Side-chain swaps in a nanobody against a small metal-binding protein

Target, a small metal-binding protein from Cyanobacteriota: MSQEQQQRAKEAQEHAQESHKHGKMVEEMGQFLQQHAESSDDEQRGKLIEARGKSIQAHAKASLAHGKAAEDYGKSPQQSIESTEEHIKATEEHVKAAAEHVQATKEQLEKSKEILAKSKQHIDQLNIHPD

Starting nanobody, numbered sequentially along its chain: EVQLVESGGGLVQPGGSLRLSCAASGVTSGRYGMGWFRQAPGKGREFVATHGSKRSGGRTNYADSVKGRFTISRDNAGNSVYLQMNSLRAEDTAVYYCLFLEFSSSSSGGFEFYWGQGTQVTVSS

A model of the two together, with the target as the first chain:
């Protein structure tokens, strides 16, 4: 029975649990934005952020399930290949969760830069098109 | 950059009261909402209460678990929000985080989130 396989599987499960907590927070931030949005665009961005939080949680749950399977298979030398296969699946789902988290962050950052550029453009247009 | 400082946490018996404060500095817009989230040991952060911007009408929202017991309010003169917590229960034990949602001054929208470092509330029973 590989102690290293079991330890790697436990670590994958801990990472999945962390990702799940993070996804829940992202979901609730999206809800907060929706509750107080002052424009239709910000409300839709809140819905998108909420959806990504739910996606992070789904991938984290899948990663956790595969990590548990990897740990269980790792208890038997005859199931060492199955343990490795499940650990790979856990890692794949964790990477998907991380990618969704990056997208949620990027969307907020890109929107802020876009708004600053549009604000500058509107100021420039007012200077060109006096009332 | 917006910076948030929470205060007012502590140890209290069930049925007691606490008042949390969150002061924001570095605010670049007058258009912001503030709220409180909390995190109990081993759990994710969860919504508690929010207060909208003064210019948007200052609407408040509460999690069902705290309605009628908690009141969120905002300092008209400053960038501070308060959470009055009455009739506290053991399940209210958590680290309470201030969340600041700043809207762009642009009519096309936009926003940023900022988090405080948290203040511990412990309801012993």
């Amino acid at each position: 029975m590989s102690q290293e396989q079991q330890q790697r599987a436990k670590e994958a499960q801990e990472h999945a649990q962390e990702s799940h907590k993070h996804g829940k927070m992202v979901e609730e931030m999206g809800q907060f934005l929706q509750q107080h949005a002052e424009s239709s665009d910000d409300e839709q961005r809140g819905k998108l952020i909420e959806a990504r939080g739910k996606s992070i949680q789904a991938h984290a749950k899948a990663s956790l399930a595969h990590g548990k399977a990897a740990e269980d298979y790792g208890k038997s030398p005859q199931q060492s290949i199955e343990s490795t296969e499940e650990h790979i699946k856990a890692t794949e789902e964790h990477v998907k969760a991380a990618a969704e988290h990056v997208q949620a962050t990027k969307e907020q950052l890109e929107k802020s830069k876009e708004i600053l550029a549009k604000s500058k453009q509107h100021i420039d247009q007012l200077n060109i098109h006096p009332d | 950059e917006v910076q948030l400082v929470e205060s007012g946490g502590g140890l209290v018996q069930p049925g007691g009261s606490l008042r949390l404060s969150c002061a924001a500095s570095g605010v670049t817009s007058g258009r912001y909402g503030m709220g409180w989230f909390r995190q109990a040991p081993g759990k994710g952060r969860e919504f508690v209460a929010t207060h909208g911007s003064k210019r948007s009408g200052g609407r408040t929202n509460y999690a069902d678990s705290v309605k009628g017991r908690f009141t969120i309010s905002r300092d008209n003169a400053g960038n501070s929000v308060y959470l009055q917590m009455n009739s506290l229960r053991a399940e209210d034990t958590a680290v309470y985080y201030c969340l600041f949602l700043e809207f762009s001054s642009s009519s096309s929208g936009g926003f940023e989130f900022y988090w405080g470092q948290g203040t511990q509330v412990t309801v012993s029973s």

All structures and binding outcomes here are computed predictions, with no experimental measurements behind them.

1. F103->P changed a CDR3 residue that lay against the target's L33, H36, A37 and E38. The modelled interface was far less stable, with no reliable pose. Proline probably could not cover the same surface, and it also restricts the backbone.

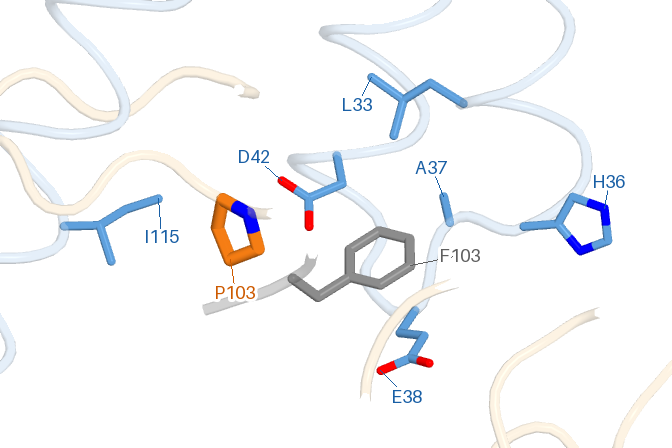
F103->P overlaid on the parent's pose near target L33, H36, A37 and E38, with the old side chain gray, the new one orange and target residues blue. Throughout, dashed lines are the polar contacts of just the one model drawn; the text follows the consensus of the predictions, so the two can differ.

2. G109->F replaced a CDR3 glycine that grazed the target's S39 and D42. The variant was predicted to bind much less strongly and could not be placed with confidence. A purely hydrophobic ring may have suited those polar neighbors poorly.

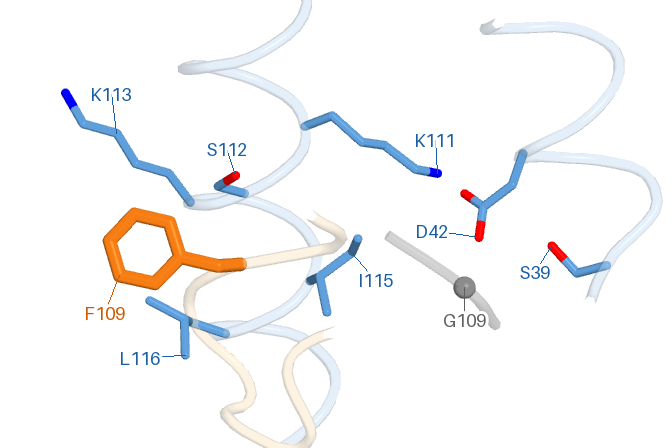
G109->F overlaid on the parent's pose near target S39 and D42.

3. G109->D/F113->W changed the same glycine and a CDR3 ring resting on the target's M29 and F32. The complex was predicted to form far less readily, and its geometry was uncertain. Aspartate may have repelled the target's D42, or tryptophan may have been too bulky; the two effects could not be separated.

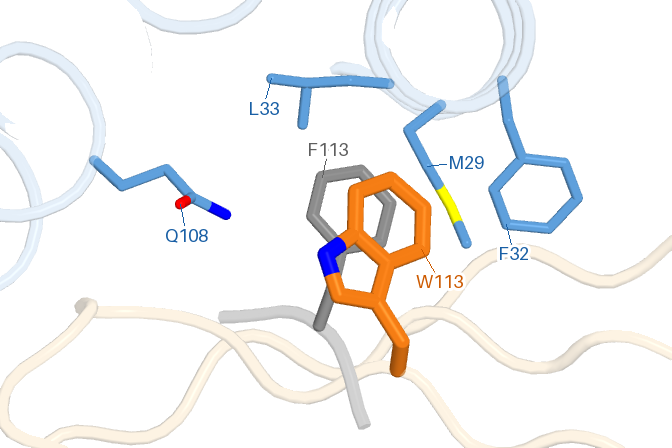
F113->W with target M29, F32, L33 and Q108.

4. F111->Y added a hydroxyl to a CDR3 ring touching the target's L33, D42, R45 and I49. Predicted binding dropped, and no dependable pose emerged. Burying a hydroxyl without a good hydrogen-bond partner is costly, which may have been the trouble here.

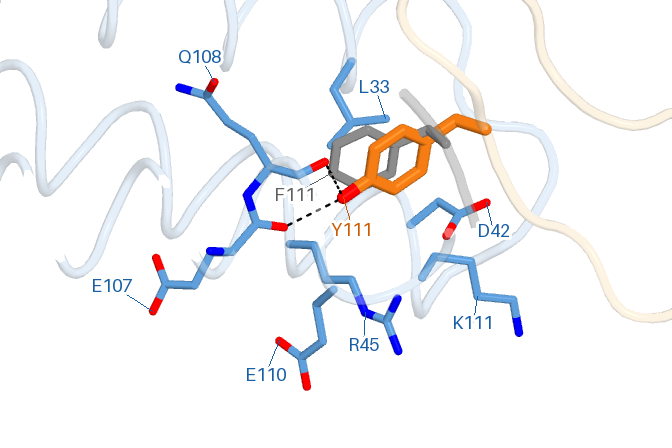
F111->Y with target L33, D42, R45 and Q108.

5. F103->Y kept an aromatic ring where the parent met the target's L33, H36, A37 and E38. The computed interface was much less stable, leaving the contacts unresolved. Alongside the proline result, this suggested a site sensitive to both shape and polarity.

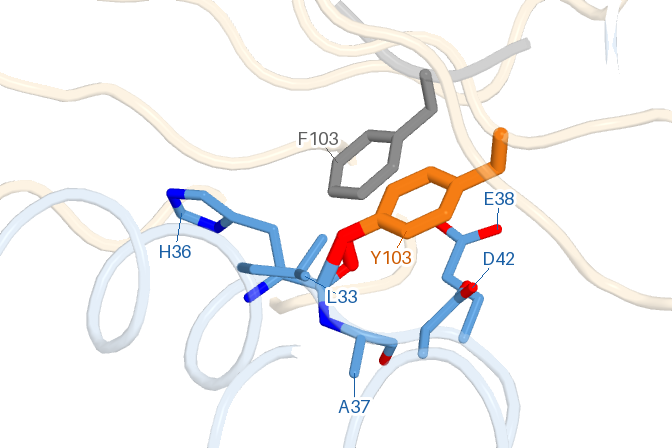
F103->Y with target L33, H36, A37, E38 and D42.

6. L101->I moved the branch point of a CDR3 side chain contacting the target's F32 and L33. The variant was predicted to bind more strongly and became the parent. I101 kept both contacts and added the target's H36. Elsewhere, binder F47 reached target F32, binder F103 traded target E38 for D42, and binder E112 lost its hydrogen bond and packing with target S112. Isoleucine probably fitted this hydrophobic patch more closely.

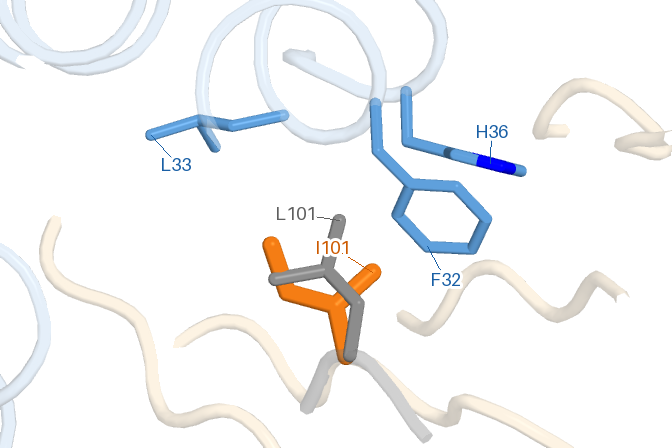
L101->I with target F32, L33 and H36.

7. R31->I replaced the CDR1 arginine that formed a salt bridge with the target's E38. The complex was expected to form much less readily, and no convincing arrangement was found. Isoleucine cannot pair with a carboxylate, so losing the bridge was a likely cause.

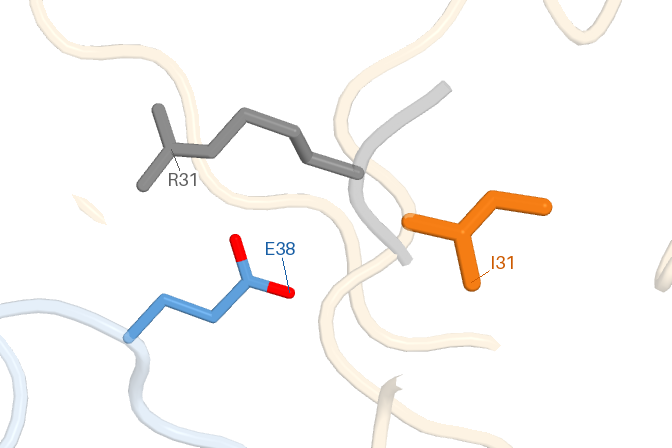
R31->I overlaid on the parent's pose near target E38.

8. S108->W enlarged a CDR3 serine that only brushed the target's D41. Predicted binding fell sharply, with no trustworthy pose. So light a contact explained little, though a large indole may have been hard to accommodate at this polar edge.

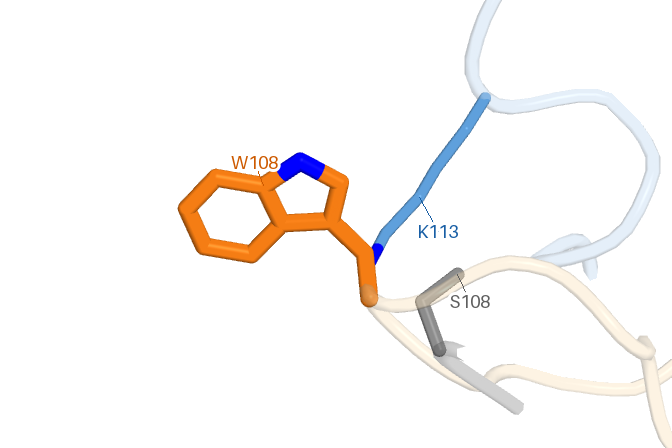
S108->W overlaid on the parent's pose near target K113.

9. F103->Y was tried again, now in the I101 parent, where the ring touched the target's L33, H36, A37 and D42. The predicted interface was far less stable, and the placement was again uncertain. The hydroxyl seemed unwelcome in either background.

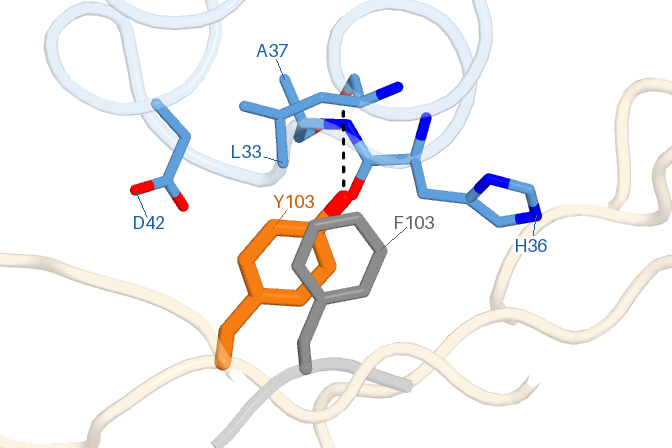
F103->Y with target L33, H36, A37 and D42.

10. R55->P/L99->G changed a CDR2 arginine in marginal contact with the target's E38 and a CDR3 leucine lying against the target's F32. The variant was predicted to bind far less strongly and had no well-defined pose. Glycine may have left a hydrophobic gap, or proline may have distorted CDR2, but neither swap was tested alone.

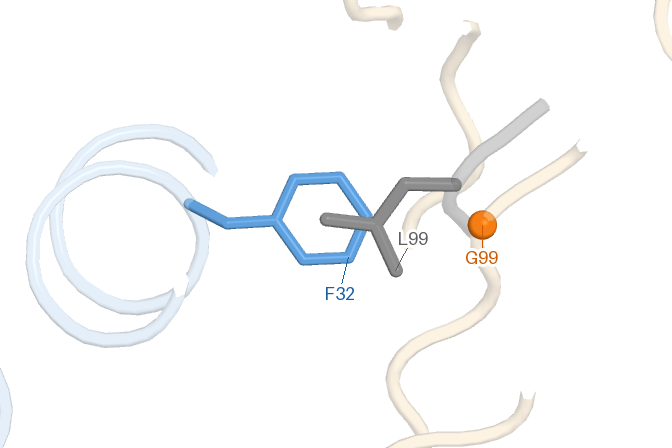
L99->G with target F32.

11. R31->K/G110->N altered the arginine paired with the target's E38 and a CDR3 glycine whose backbone hydrogen-bonded to the target's D42. The complex was predicted to form far less readily, with no reliable contacts to inspect. Lysine kept the charge but has less reach, while asparagine may have disturbed the loop. Either could have been responsible.

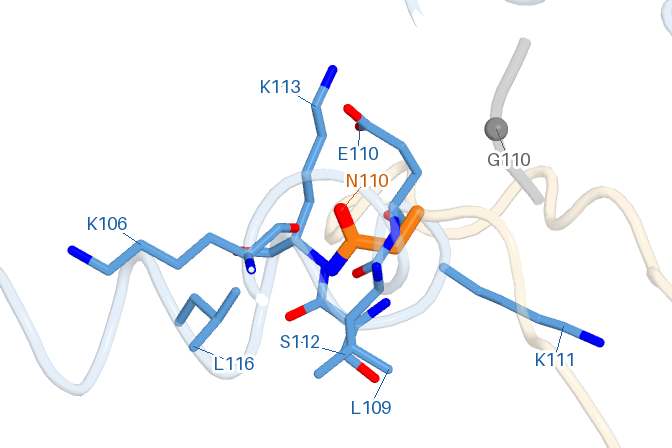
G110->N overlaid on the parent's pose near target L109, E110, K111 and S112.

12. L99->M/S108->G changed the leucine against the target's F32 and the serine skimming the target's D41. Computed binding dropped steeply, and the binder's position was unclear. Both swaps add flexibility, which could have loosened CDR3, though their separate effects remained unknown.

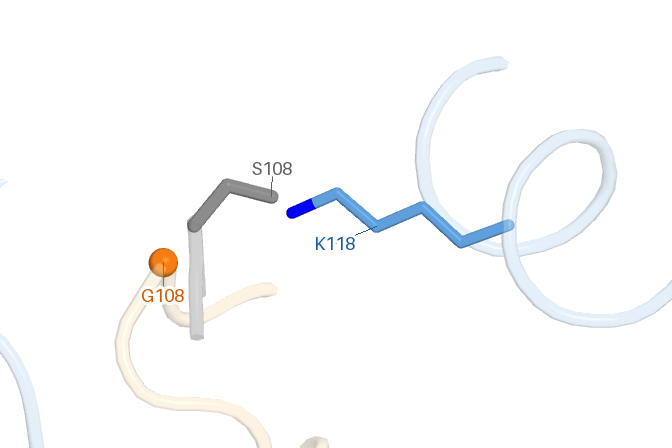
S108->G with target K118.

13. G110->L changed only the glycine whose backbone bonded to the target's D42. The modelled interface was much less stable and gave no credible pose. As with asparagine, a side chain here may have crowded the site or disfavored the backbone shape needed for that bond.

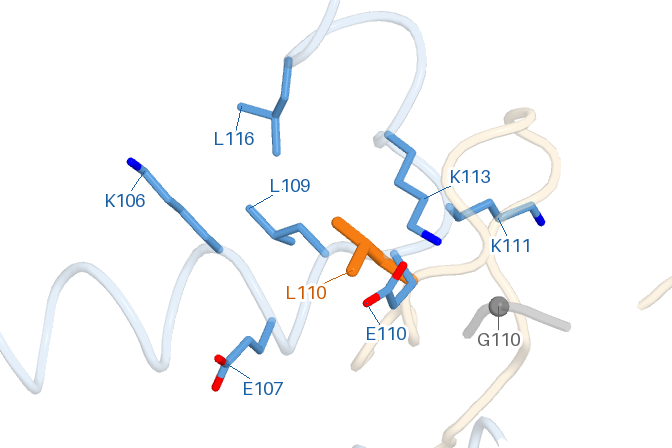
G110->L overlaid on the parent's pose near target L109, E110 and K111.

14. E112->Q removed the charge from a CDR3 residue that by now made only faint contact with the target's S112. The variant was expected to bind more strongly and became the parent. Q112 settled against that serine, and binder F111 gained a contact with target K111. A neutral amide probably cost less to bury than a carboxylate while still allowing hydrogen bonds.

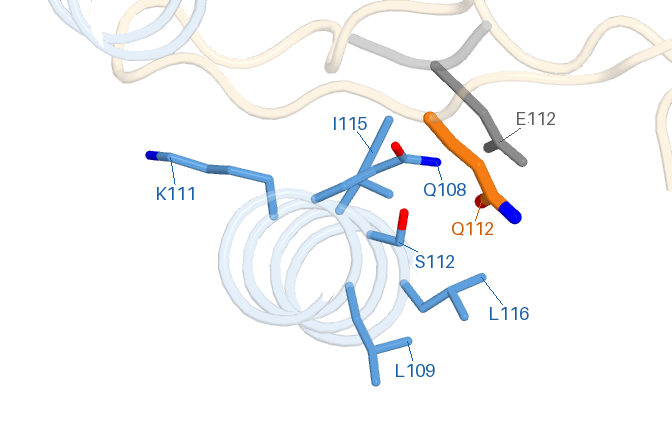
E112->Q with target Q108, K111, S112 and I115.

15. S56->R/G109->H changed a CDR2 serine with no lasting target contact and the glycine near the target's S39 and D42. The complex was predicted to form more readily, and both swaps were carried forward. R56 hydrogen-bonded to the backbone of the target's Q35 and A37 and lay along E38, while H109 rested against the target's D41. Both side chains plausibly suited this acidic stretch, and histidine offers polar groups that phenylalanine lacks. Neither swap could be credited alone.

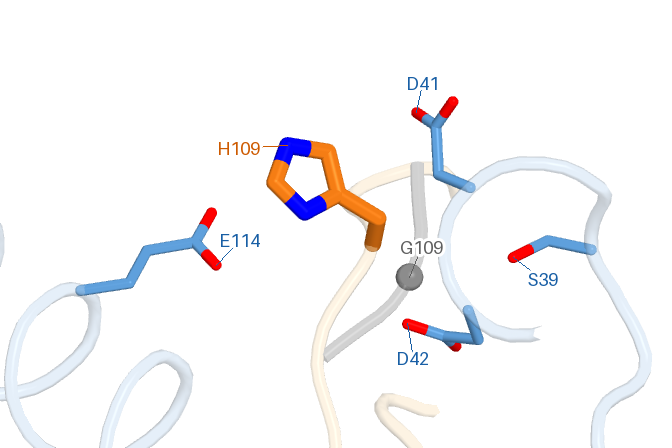
G109->H with target S39, D41, D42 and E114.

16. F113->L replaced the ring touching the target's M29 with a smaller aliphatic side chain. Predicted binding fell a long way, and no pose was dependable. Leucine may have lacked the flat face needed against methionine. The earlier tryptophan variant was consistent with a need for phenylalanine's shape, though it carried a second swap.

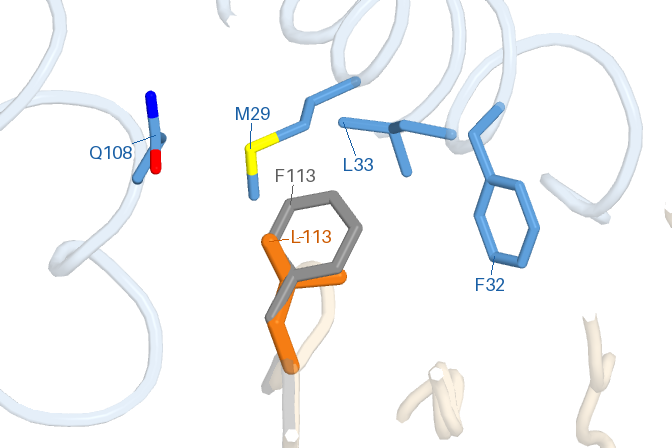
F113->L overlaid on the parent's pose near target M29, F32, L33 and Q108.

The best design overall was variant 15, carrying S56->R/L101->I/G109->H/E112->Q. Its predicted binding was far better than the starting nanobody's, although the modelled interface was only moderately certain.

Final sequence: EVQLVESGGGLVQPGGSLRLSCAASGVTSGRYGMGWFRQAPGKGREFVATHGSKRRGGRTNYADSVKGRFTISRDNAGNSVYLQMNSLRAEDTAVYYCLFIEFSSSSSHGFQFYWGQGTQVTVSS

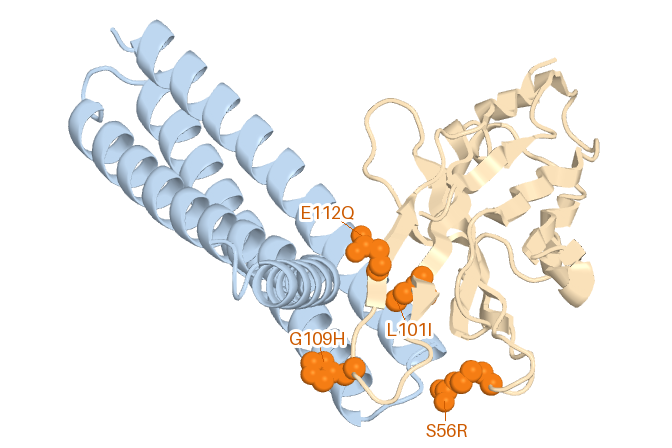
The whole final complex, with the target pale blue, the binder pale orange and the side chains that differ from the start as orange spheres.

The predictions favored closely fitted hydrophobic side chains over the target's helical face at M25, M29, F32, L33 and H36. The binder's CDR3 supplied L99, a beta-branched I101 and phenylalanines at 103, 111 and 113. Its F37, R45, F47, T50 and W115 also covered this face but were never varied.

Around that core, the predictions favored polar partners. The target's E38 was met by binder arginines at 31, 55 and 56, and its D41 by binder H109, with R56 and H109 supported only as a pair. The target's D42 bonded to the backbone of binder G110, which was best left as glycine. In the final model, the binder's neutral Q112 hydrogen-bonded to target S112, and its S108 to target K118.

The swaps to avoid, on these predictions, were tyrosine at binder 103 or 111, proline at 103, leucine at 113, and large hydrophobic side chains at 31 or 108 to 110. Even an added hydroxyl was disfavored in the core, while the predicted gains came from a subtle change of shape there and from polar changes around the rim.